# Substitutions in a nanobody against a glutaredoxin domain-containing protein

The target was a glutaredoxin domain-containing protein from unclassified Candidatus Saccharibacteria.

Target sequence: MAKDITIYTTNTCAYCVMVKKWLTAKGKPYQEVNLDETPERAEEAYKISGQLAVPVTVVTKDDDQKEVIIGYNLAKLAPAVS

Starting nanobody, numbered sequentially along the chain: QVQLVESGGGLVQAGGSLRLSCAVSGRTASYPVDGWFRQAPGKEREFVATIRVYDGKTLYADSVKGRFTISRDTAKNMVFLQMNSLKIEDTALYYCAVMKFGEGVSDDDPDDYDYWGQGTQVTVSS

Co-folded model of the target and the binder:
């Protein structure tokens, strides 16, 4: 069961918009880290995902395990946030 | 806003060396990749070398590997391309560029780079 959801985004990221809309439609609250607005957090996004790609969705489970989903990937997102 | 200015180009004999410099101003922390690209007359712009800011990881085109070295001076906001053992086919306009996070980005794809310099000409003669 998802405890916390964080999504890393940029202003020019269509897939980021799609993930946010999907999470909202599923009733899943999330925190957004927009790397254009808070560029000092870019290094943390890179360290978490190992990539320069957005969106990056980090789901923290009730047991504090984290799942990192890169891109618009509902096959991974749906079970992660359940 | 980010501005990039290349320098160090010129005419050099085959087998010689040049060092290109790129002064980067206005950079924020969200531009984690610096790159050098080149364009010969009548050809598409091609990847030469990239360096990632956060871990220093480099990537080189096969045609320059072992001859060219990309490096950064973070304190001065400078990116360099040391070019050794130059060949006639290295003749091109050389550009520096920077990239931020994005959808499906590749270090070696010029279409993923956000800001570009004006270029510096390298001409290698026999």
């Amino acid at each position: 069961m998802a405890k916390d959801i964080t999504i890393y985004t940029t202003n020019t990221c269509a897939y980021c918009v799609m993930v946010k809309k999907w999470l909202t439609a599923k009733g899943k609250p999330y925190q957004e880290v927009n790397l254009d607005e808070t560029p000092e957090r870019a290094e943390e996004a890179y360290k978490i995902s190992g990539q320069l790609a957005v969106p990056v969705t980090v789901v923290t489970k009730d047991d504090d395990q984290k799942e990192v989903i890169i891109g618009y990937n509902l096959a991974k997102l749906a079970p992660a946030v359940s | 806003q980010v501005q990039l200015v290349e320098s160090g180009g010129g005419l050099v004999q085959a087998g010689g060396s040049l060092r290109l410099s790129c002064a980067v101003s206005g950079r924020t922390a969200s531009y984690p990749v610096d790159g050098w690209f080149r364009q010969a007359p009548g050809k598409e712009r091609e990847f030469v070398a990239t360096i990632r800011v956060y871990d220093g990881k480099t990537l080189y085109a096969d045609s320059v590997k072992g001859r060219f070295t990309i490096s950064r001076d973070t304190a001065k906001n400078m990116v360099f391309l040391q070019m050794n053992s130059l060949k006639i086919e290295d003749t091109a306009l050389y550009y520096c560029a920077v990239m931020k996070f994005g959808e499906g980005v590749s270090d070696d794809d010029p279409d993923d780079y956000d800001y570009w310099g004006q270029g510096t000409q390298v001409t290698v003669s026999s």

Every structure and binding outcome here came from computation, and none was measured.

## Trial 1

Three binder substitutions came together: Ser30 to Gly, Gly102 to Ser and Asp107 to Arg. Ser30, in CDR1, rested against the target's Pro39. In CDR3, Gly102 formed backbone hydrogen bonds with the target's Leu52 and Val54, while Asp107 grazed Leu52.

The model suggested that the trio left affinity lower than that of the starting design, which remained the current lead. The variant could not be placed reliably on the target. A serine side chain may have crowded the backbone pairing, but no substitution could be singled out.

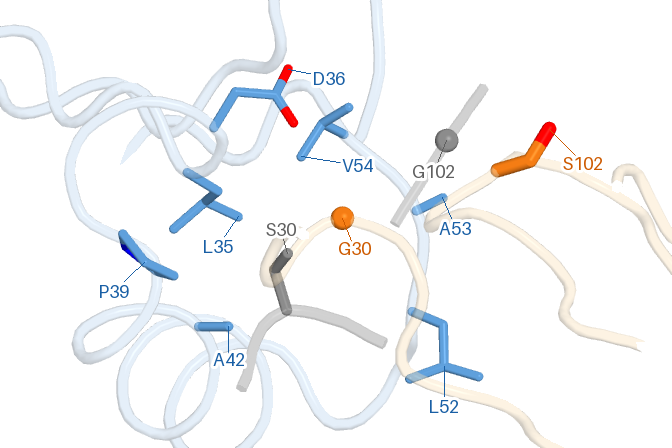
Gly102 to Ser and Ser30 to Gly near the target's Pro39, Leu52 and Val54, with old side chains gray, new ones orange and target residues blue. In every panel, a dashed line is a polar contact in that particular model; the discussion ignores those that don't recur across predictions.

## Trial 2

In CDR3, Phe101 went to Trp, Gly102 to Asp and Glu103 to Tyr. Beside the glycine's backbone pairing, Phe101 lay among the target's Leu35, Ala42, Ala45, Tyr46, Leu52 and Val54. Glu103 touched the target's Cys13 and Tyr15 and hydrogen-bonded to the backbone of Ala14 and Tyr15.

Carrying these substitutions, the binder was predicted to attach less firmly. No dependable complex emerged. Enlarging three consecutive contact residues may have overfilled the site.

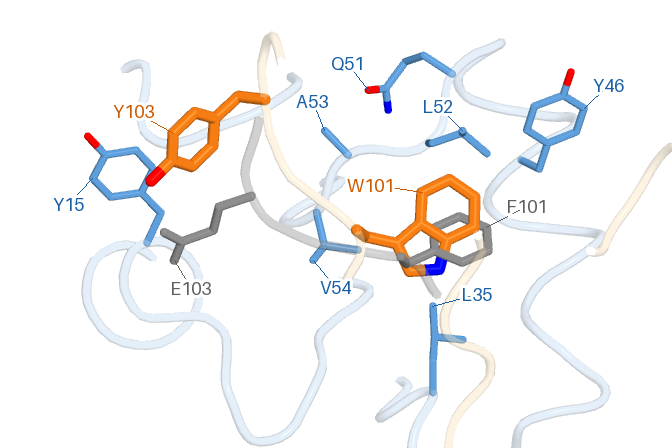
Phe101 to Trp and Glu103 to Tyr, with the target's Tyr15, Leu35, Tyr46 and Leu52.

## Trial 3

Val33 to Ile lengthened a CDR1 side chain that touched the target's Leu52.

The substitution pushed predicted binding downward and left the binder's placement uncertain. Isoleucine is only one carbon larger and similarly hydrophobic, so this position may have had little spare room.

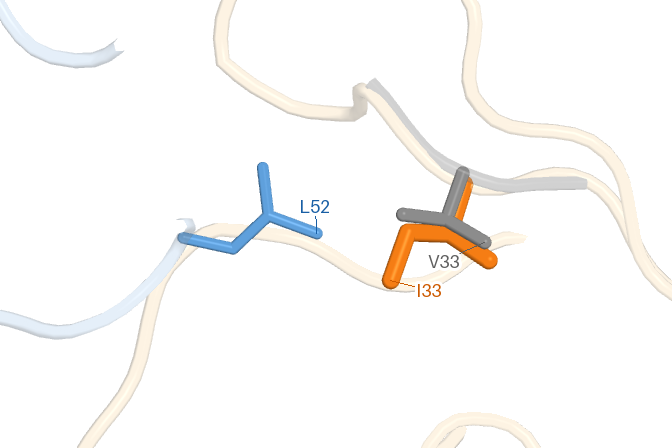
Val33 to Ile beside the target's Leu52.

## Trial 4

This trial combined Tyr54 to Ile, Asp55 to Gly and Asp107 to Glu. In CDR2, Tyr54 lay against the target's helical residues Ala42, Glu43 and Tyr46, and Asp55 touched and hydrogen-bonded to Tyr46. Asp107 only brushed the target's Leu52.

The model suggested lower affinity than the current lead's and gave no trustworthy arrangement. Removing both an aromatic ring and a hydrogen-bond acceptor plausibly loosened the hold on the helix, though the effects were not separated.

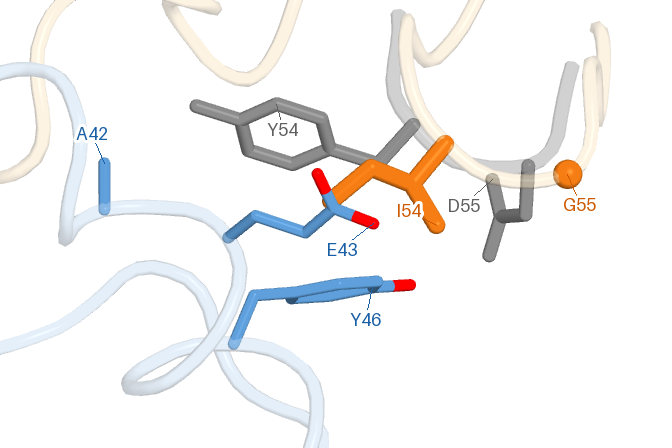
Tyr54 to Ile and Asp55 to Gly, with the target's Ala42, Glu43 and Tyr46.

## Trial 5

Ser30 to Ala removed a hydroxyl from the CDR1 residue resting against the target's Pro39.

With alanine, the binder was expected to attach more firmly, and this variant became the current lead. Ala30 touched the target's Leu35, the binder's Ala29 met Pro39, and its Lys100 nestled against the target's Asp36. A small nonpolar side chain probably suited the leucine and proline better than a hydroxyl did.

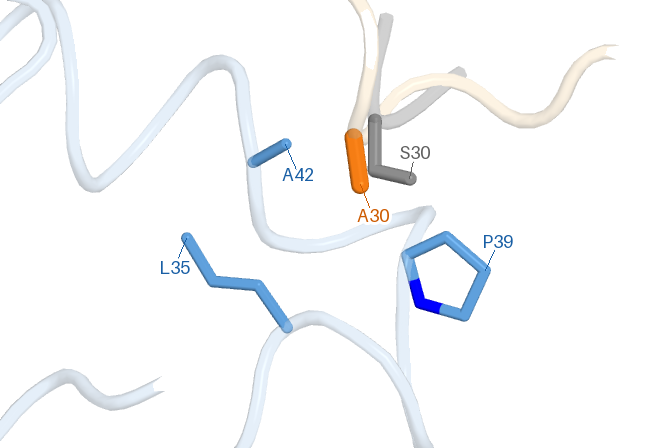
Ser30 to Ala near the target's Leu35, Pro39 and Ala42.

## Trial 6

Tyr54 to Phe took the hydroxyl off the binder ring lying against the target's Ala42, Glu43 and Tyr46.

This moved computed binding upward, and Phe54 joined Ala30 in the current lead. The ring kept the same partners, while the binder's Lys100 lost its new packing against the target's Asp36. The hydroxyl appeared dispensable, but the contacts did not explain the gain.

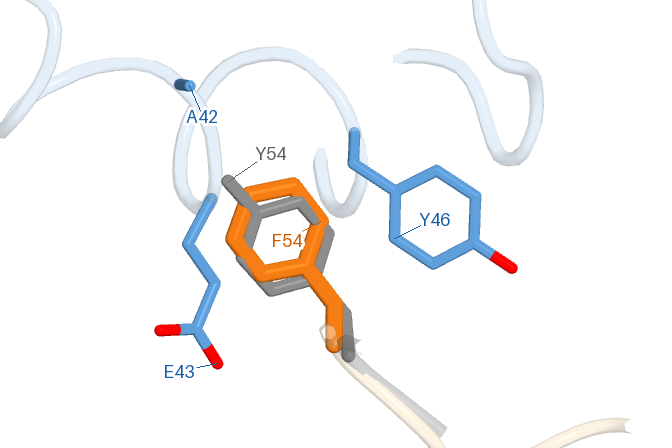
Tyr54 to Phe beside the target's Ala42, Glu43 and Tyr46.

## Trial 7

Arg52 to His altered a CDR2 residue that hydrogen-bonded to the target's Tyr46 and leaned on its Leu52.

The model suggested that histidine left affinity much lower than before. His52 kept the hydrogen bond but no longer reached the leucine. The binder's Lys100 also lost a hydrogen bond to the target's Thr12, although Phe101 gained contact with the target's Ala45. Arginine's long aliphatic stem probably mattered alongside its polar tip.

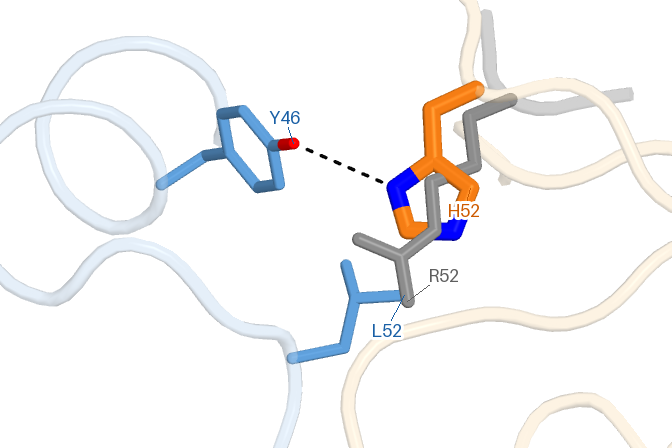
Arg52 to His with the target's Tyr46 and Leu52.

## Trial 8

Ala30 to Trp put a large ring system where the binder's methyl group had touched the target's Leu35.

Carrying tryptophan, the binder was predicted to attach far less firmly, and its position on the target became unclear. A spot that suited alanine probably could not accommodate an indole.

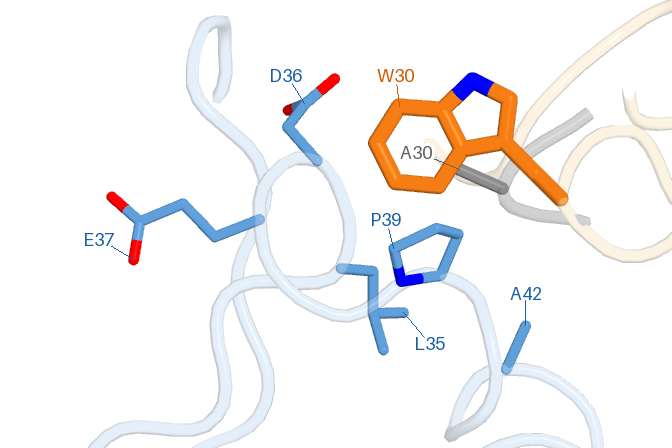
Ala30 to Trp near the target's Leu35, Asp36 and Pro39.

## Trial 9

The binder's Asp55 went to Val, Lys100 to Ser and Glu103 to Phe. Asp55 had hydrogen-bonded to the target's Tyr46, and Glu103 had touched its Tyr15. Lys100 had contacted the target's Thr10, hydrogen-bonded to Thr12 and formed a salt bridge with Asp36.

Together they drove predicted binding sharply downward, with no reliable complex. Valine cannot make aspartate's side-chain hydrogen bond, and serine cannot form a salt bridge, so lost polar pairings were a plausible joint cause.

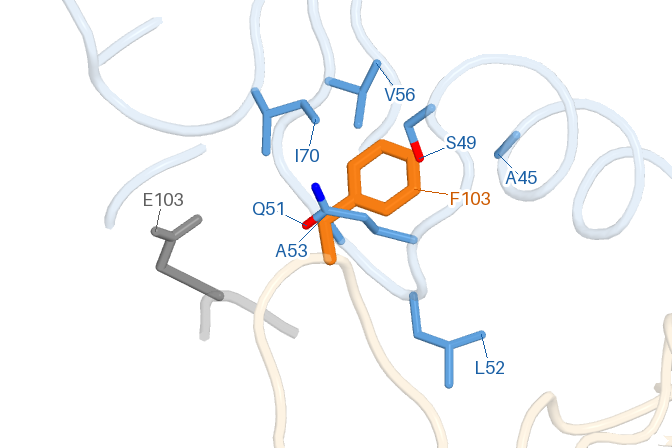
Glu103 to Phe, with the variant laid onto the earlier design's pose, and the target's Gln51, Leu52, Ala53 and Val56.

## Trial 10

Tyr31 to Asn changed a CDR1 residue that had no consistent contact with the target.

The model suggested much lower affinity. Asn31 made no lasting contact either. The binder's Val33 lost the target's Leu52, while Val105 gained it and Ala30 reached the target's Pro39. Direct contacts did not explain so large a drop, but the tyrosine may have supported the shape of CDR1.

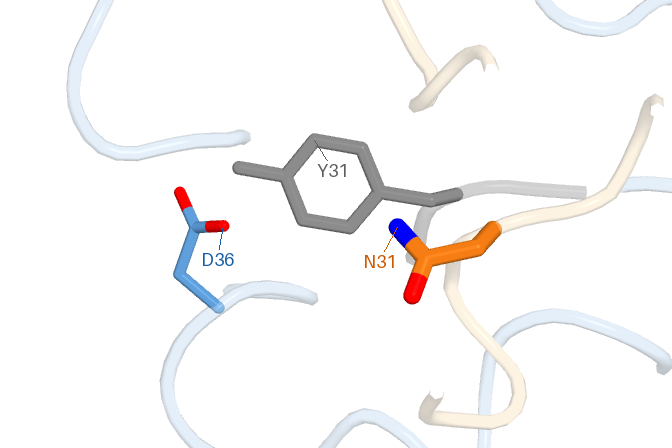
Tyr31 to Asn with the target's Asp36.

## Trial 11

Gly102 to Trp added a bulky side chain where the binder's backbone paired with the target's Leu52 and Val54.

With this substitution, the binder was expected to hold far less firmly, and no credible placement was found. Glycine probably allowed the two backbones to approach closely, a reading consistent with the earlier serine and aspartate variants.

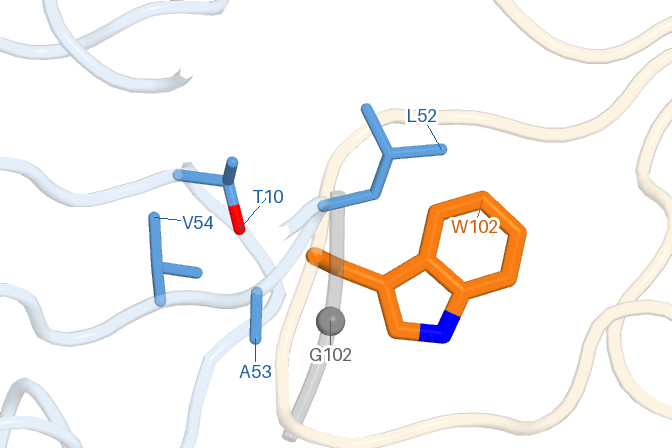
Gly102 to Trp near the target's Leu52, Ala53 and Val54.

## Trial 12

Tyr31 to His, Arg52 to Pro and Glu103 to Pro spanned all three CDRs. Tyr31 had no regular target partner, Arg52 engaged the target's Tyr46 and Leu52, and Glu103 touched its Tyr15.

The combination pushed computed binding far downward. His31 still had no regular partner, Pro52 touched only Tyr46, without a hydrogen bond, and Pro103 met the target's Cys13 and Val54. The binder's Asp55 lost its hydrogen bond, and Thr28 and Ala30 lost the target's Pro39 and Leu35, respectively, though Phe101 and Val105 gained contacts. Proline restricts the backbone and may have reshaped the loops, but replacing Tyr31 or Arg52 alone had already been costly.

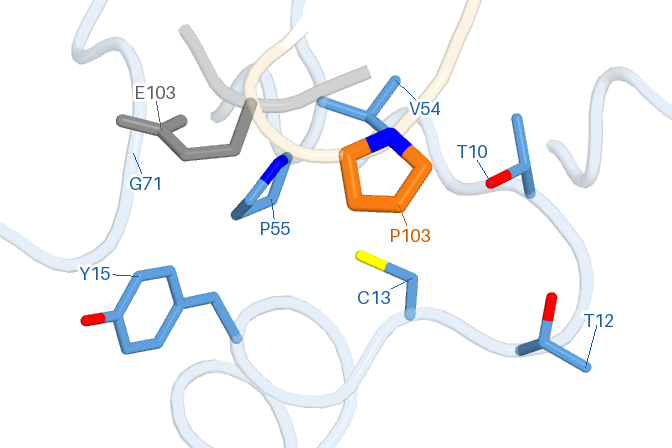
Glu103 to Pro with the target's Cys13, Tyr15 and Val54.

## Trial 13

In CDR3, Phe101 went to Asp, Gly102 to Phe and Glu103 to Asp. Phe101 had occupied the largely nonpolar patch around the target's Leu35, Tyr46, Leu52 and Val54. Gly102 had paired with the target's backbone, and Glu103 had touched its Tyr15.

The model suggested that affinity fell greatly, and it could not settle on a complex. Burying a charge at position 101 or crowding position 102 could each have been responsible.

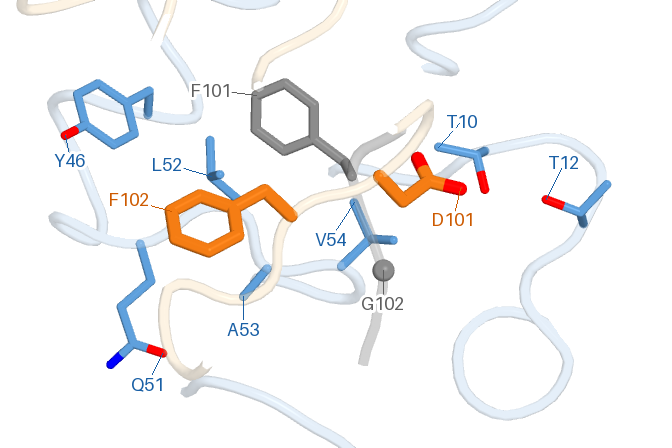
Phe101 to Asp and Gly102 to Phe, with the variant laid onto the earlier design's pose, and the target's Tyr46, Leu52 and Val54.

## Trial 14

Phe54 to Arg replaced the binder ring lying against the target's Ala42, Glu43 and Tyr46.

Carrying arginine, the binder was predicted to attach much less firmly and had no well-defined placement. Although Glu43 offered an opposite charge, this helix face seemed to prefer a flat ring to a flexible cation.

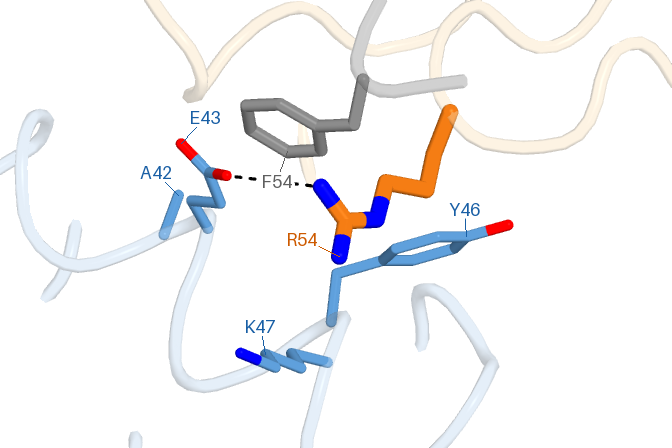
Phe54 to Arg with the target's Ala42, Glu43, Tyr46 and Lys47.

## Trial 15

The binder's Pro32 went to Val, Phe54 back to Tyr and Phe101 to Met. Pro32 had touched the target's Leu52, Phe54 had lain along the helix, and Phe101 had contacted the target's Leu35, Ala42, Tyr46, Leu52 and Val54.

The set moved predicted binding upward and became the current lead, with Ala30 retained. Val32 only skimmed the target's Ala42 and Leu52, Tyr54 met Glu43 and Tyr46, and Met101 traded Ala42 for Ala45. The binder's Arg52 gained packing against the target's Tyr46, Glu103 reached Ala14, and Ala30 moved from Leu35 to Pro39. The binder's Thr28 and Lys100 lost the target's Pro39 and Thr10, respectively. Flexible methionine may have fitted the patch better, but no substitution could be credited individually.

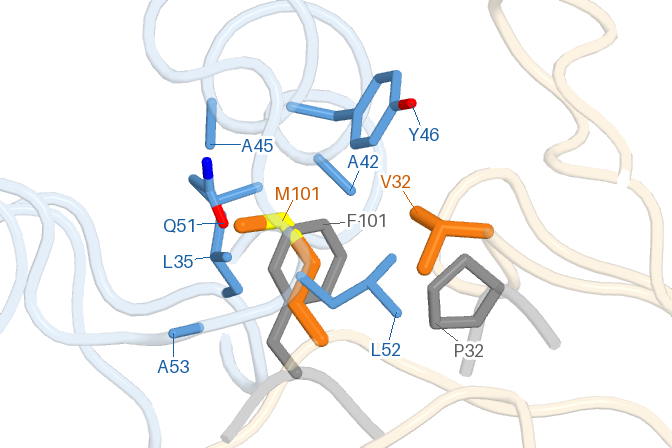
Phe101 to Met and Pro32 to Val, with the target's Leu35, Ala45, Tyr46 and Leu52.

## Trial 16

Asp55 to Gly, this time alone, removed the binder side chain that touched and hydrogen-bonded to the target's Tyr46.

The model suggested lower affinity than the current lead's. Gly55 had no persistent target contact, and the binder's Asp107 lost the target's Leu52. The missing carboxylate, a good acceptor for a tyrosine hydroxyl, was the likeliest cause.

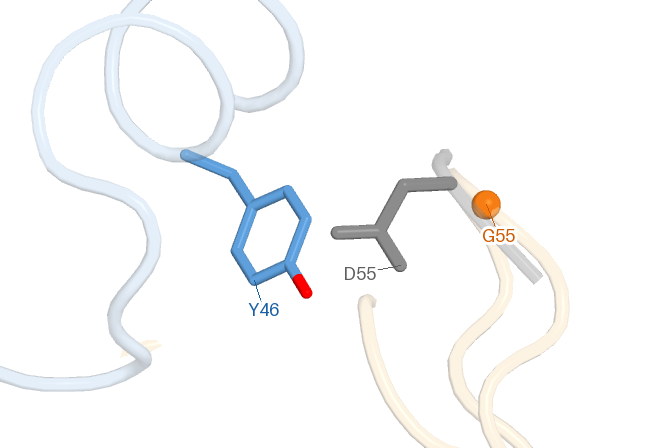
Asp55 to Gly beside the target's Tyr46.

## Trial 17

Tyr54 to Asn put a small amide in place of the binder ring touching the target's Glu43 and Tyr46.

With asparagine, the binder was expected to attach far less firmly. Asn54 kept both partners, while the binder's Asp107 lost the target's Leu52. An amide probably covered less of the helix than a ring, even when touching the same residues.

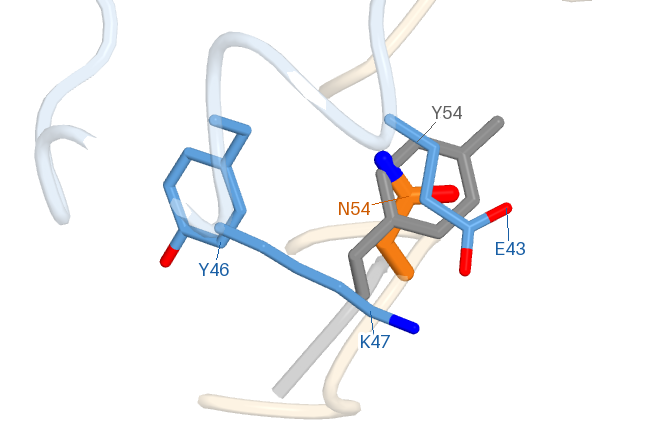
Tyr54 to Asn with the target's Glu43, Tyr46 and Lys47.

## What this target wants from a binder

The best design came from trial 15 and differed from the start by Ser30 to Ala, Pro32 to Val and Phe101 to Met. Its predicted binding was far better than the start's, and its interface was modelled with confidence.

Final sequence: QVQLVESGGGLVQAGGSLRLSCAVSGRTAAYVVDGWFRQAPGKEREFVATIRVYDGKTLYADSVKGRFTISRDTAKNMVFLQMNSLKIEDTALYYCAVMKMGEGVSDDDPDDYDYWGQGTQVTVSS

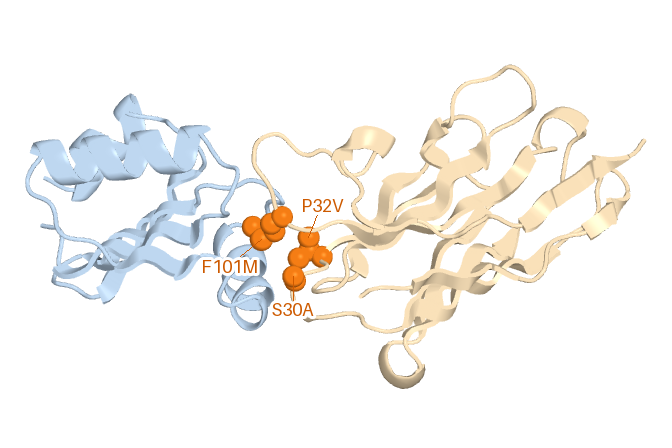
The whole final complex, with the target pale blue, the binder pale orange and side chains that differ from the start as orange spheres.

The predictions favored a binder organized around the target's Tyr46 and Leu52. In CDR3, that meant a hydrophobic residue at position 101, methionine or phenylalanine, followed by Gly102 for backbone pairing with the target's Leu52 and Val54. Lys100 paired with the target's Asp36, and Glu103 with the backbone of its Ala14 and Tyr15, though neither was tested alone. Met99, Val105 and Asp107 helped surround the target's Leu52.

In CDR2, the predictions favored long-reaching Arg52, tyrosine or phenylalanine at position 54, and Asp55 as a hydrogen-bond acceptor, all gathered at the target's Tyr46. In CDR1, they favored small, nonpolar Ala30, valine at position 33, and keeping Tyr31 despite its lack of steady contact. They weighed against added bulk at binder positions 30, 33 and 102, shorter side chains at 52 and 55, and loss of the aromatic ring at 54.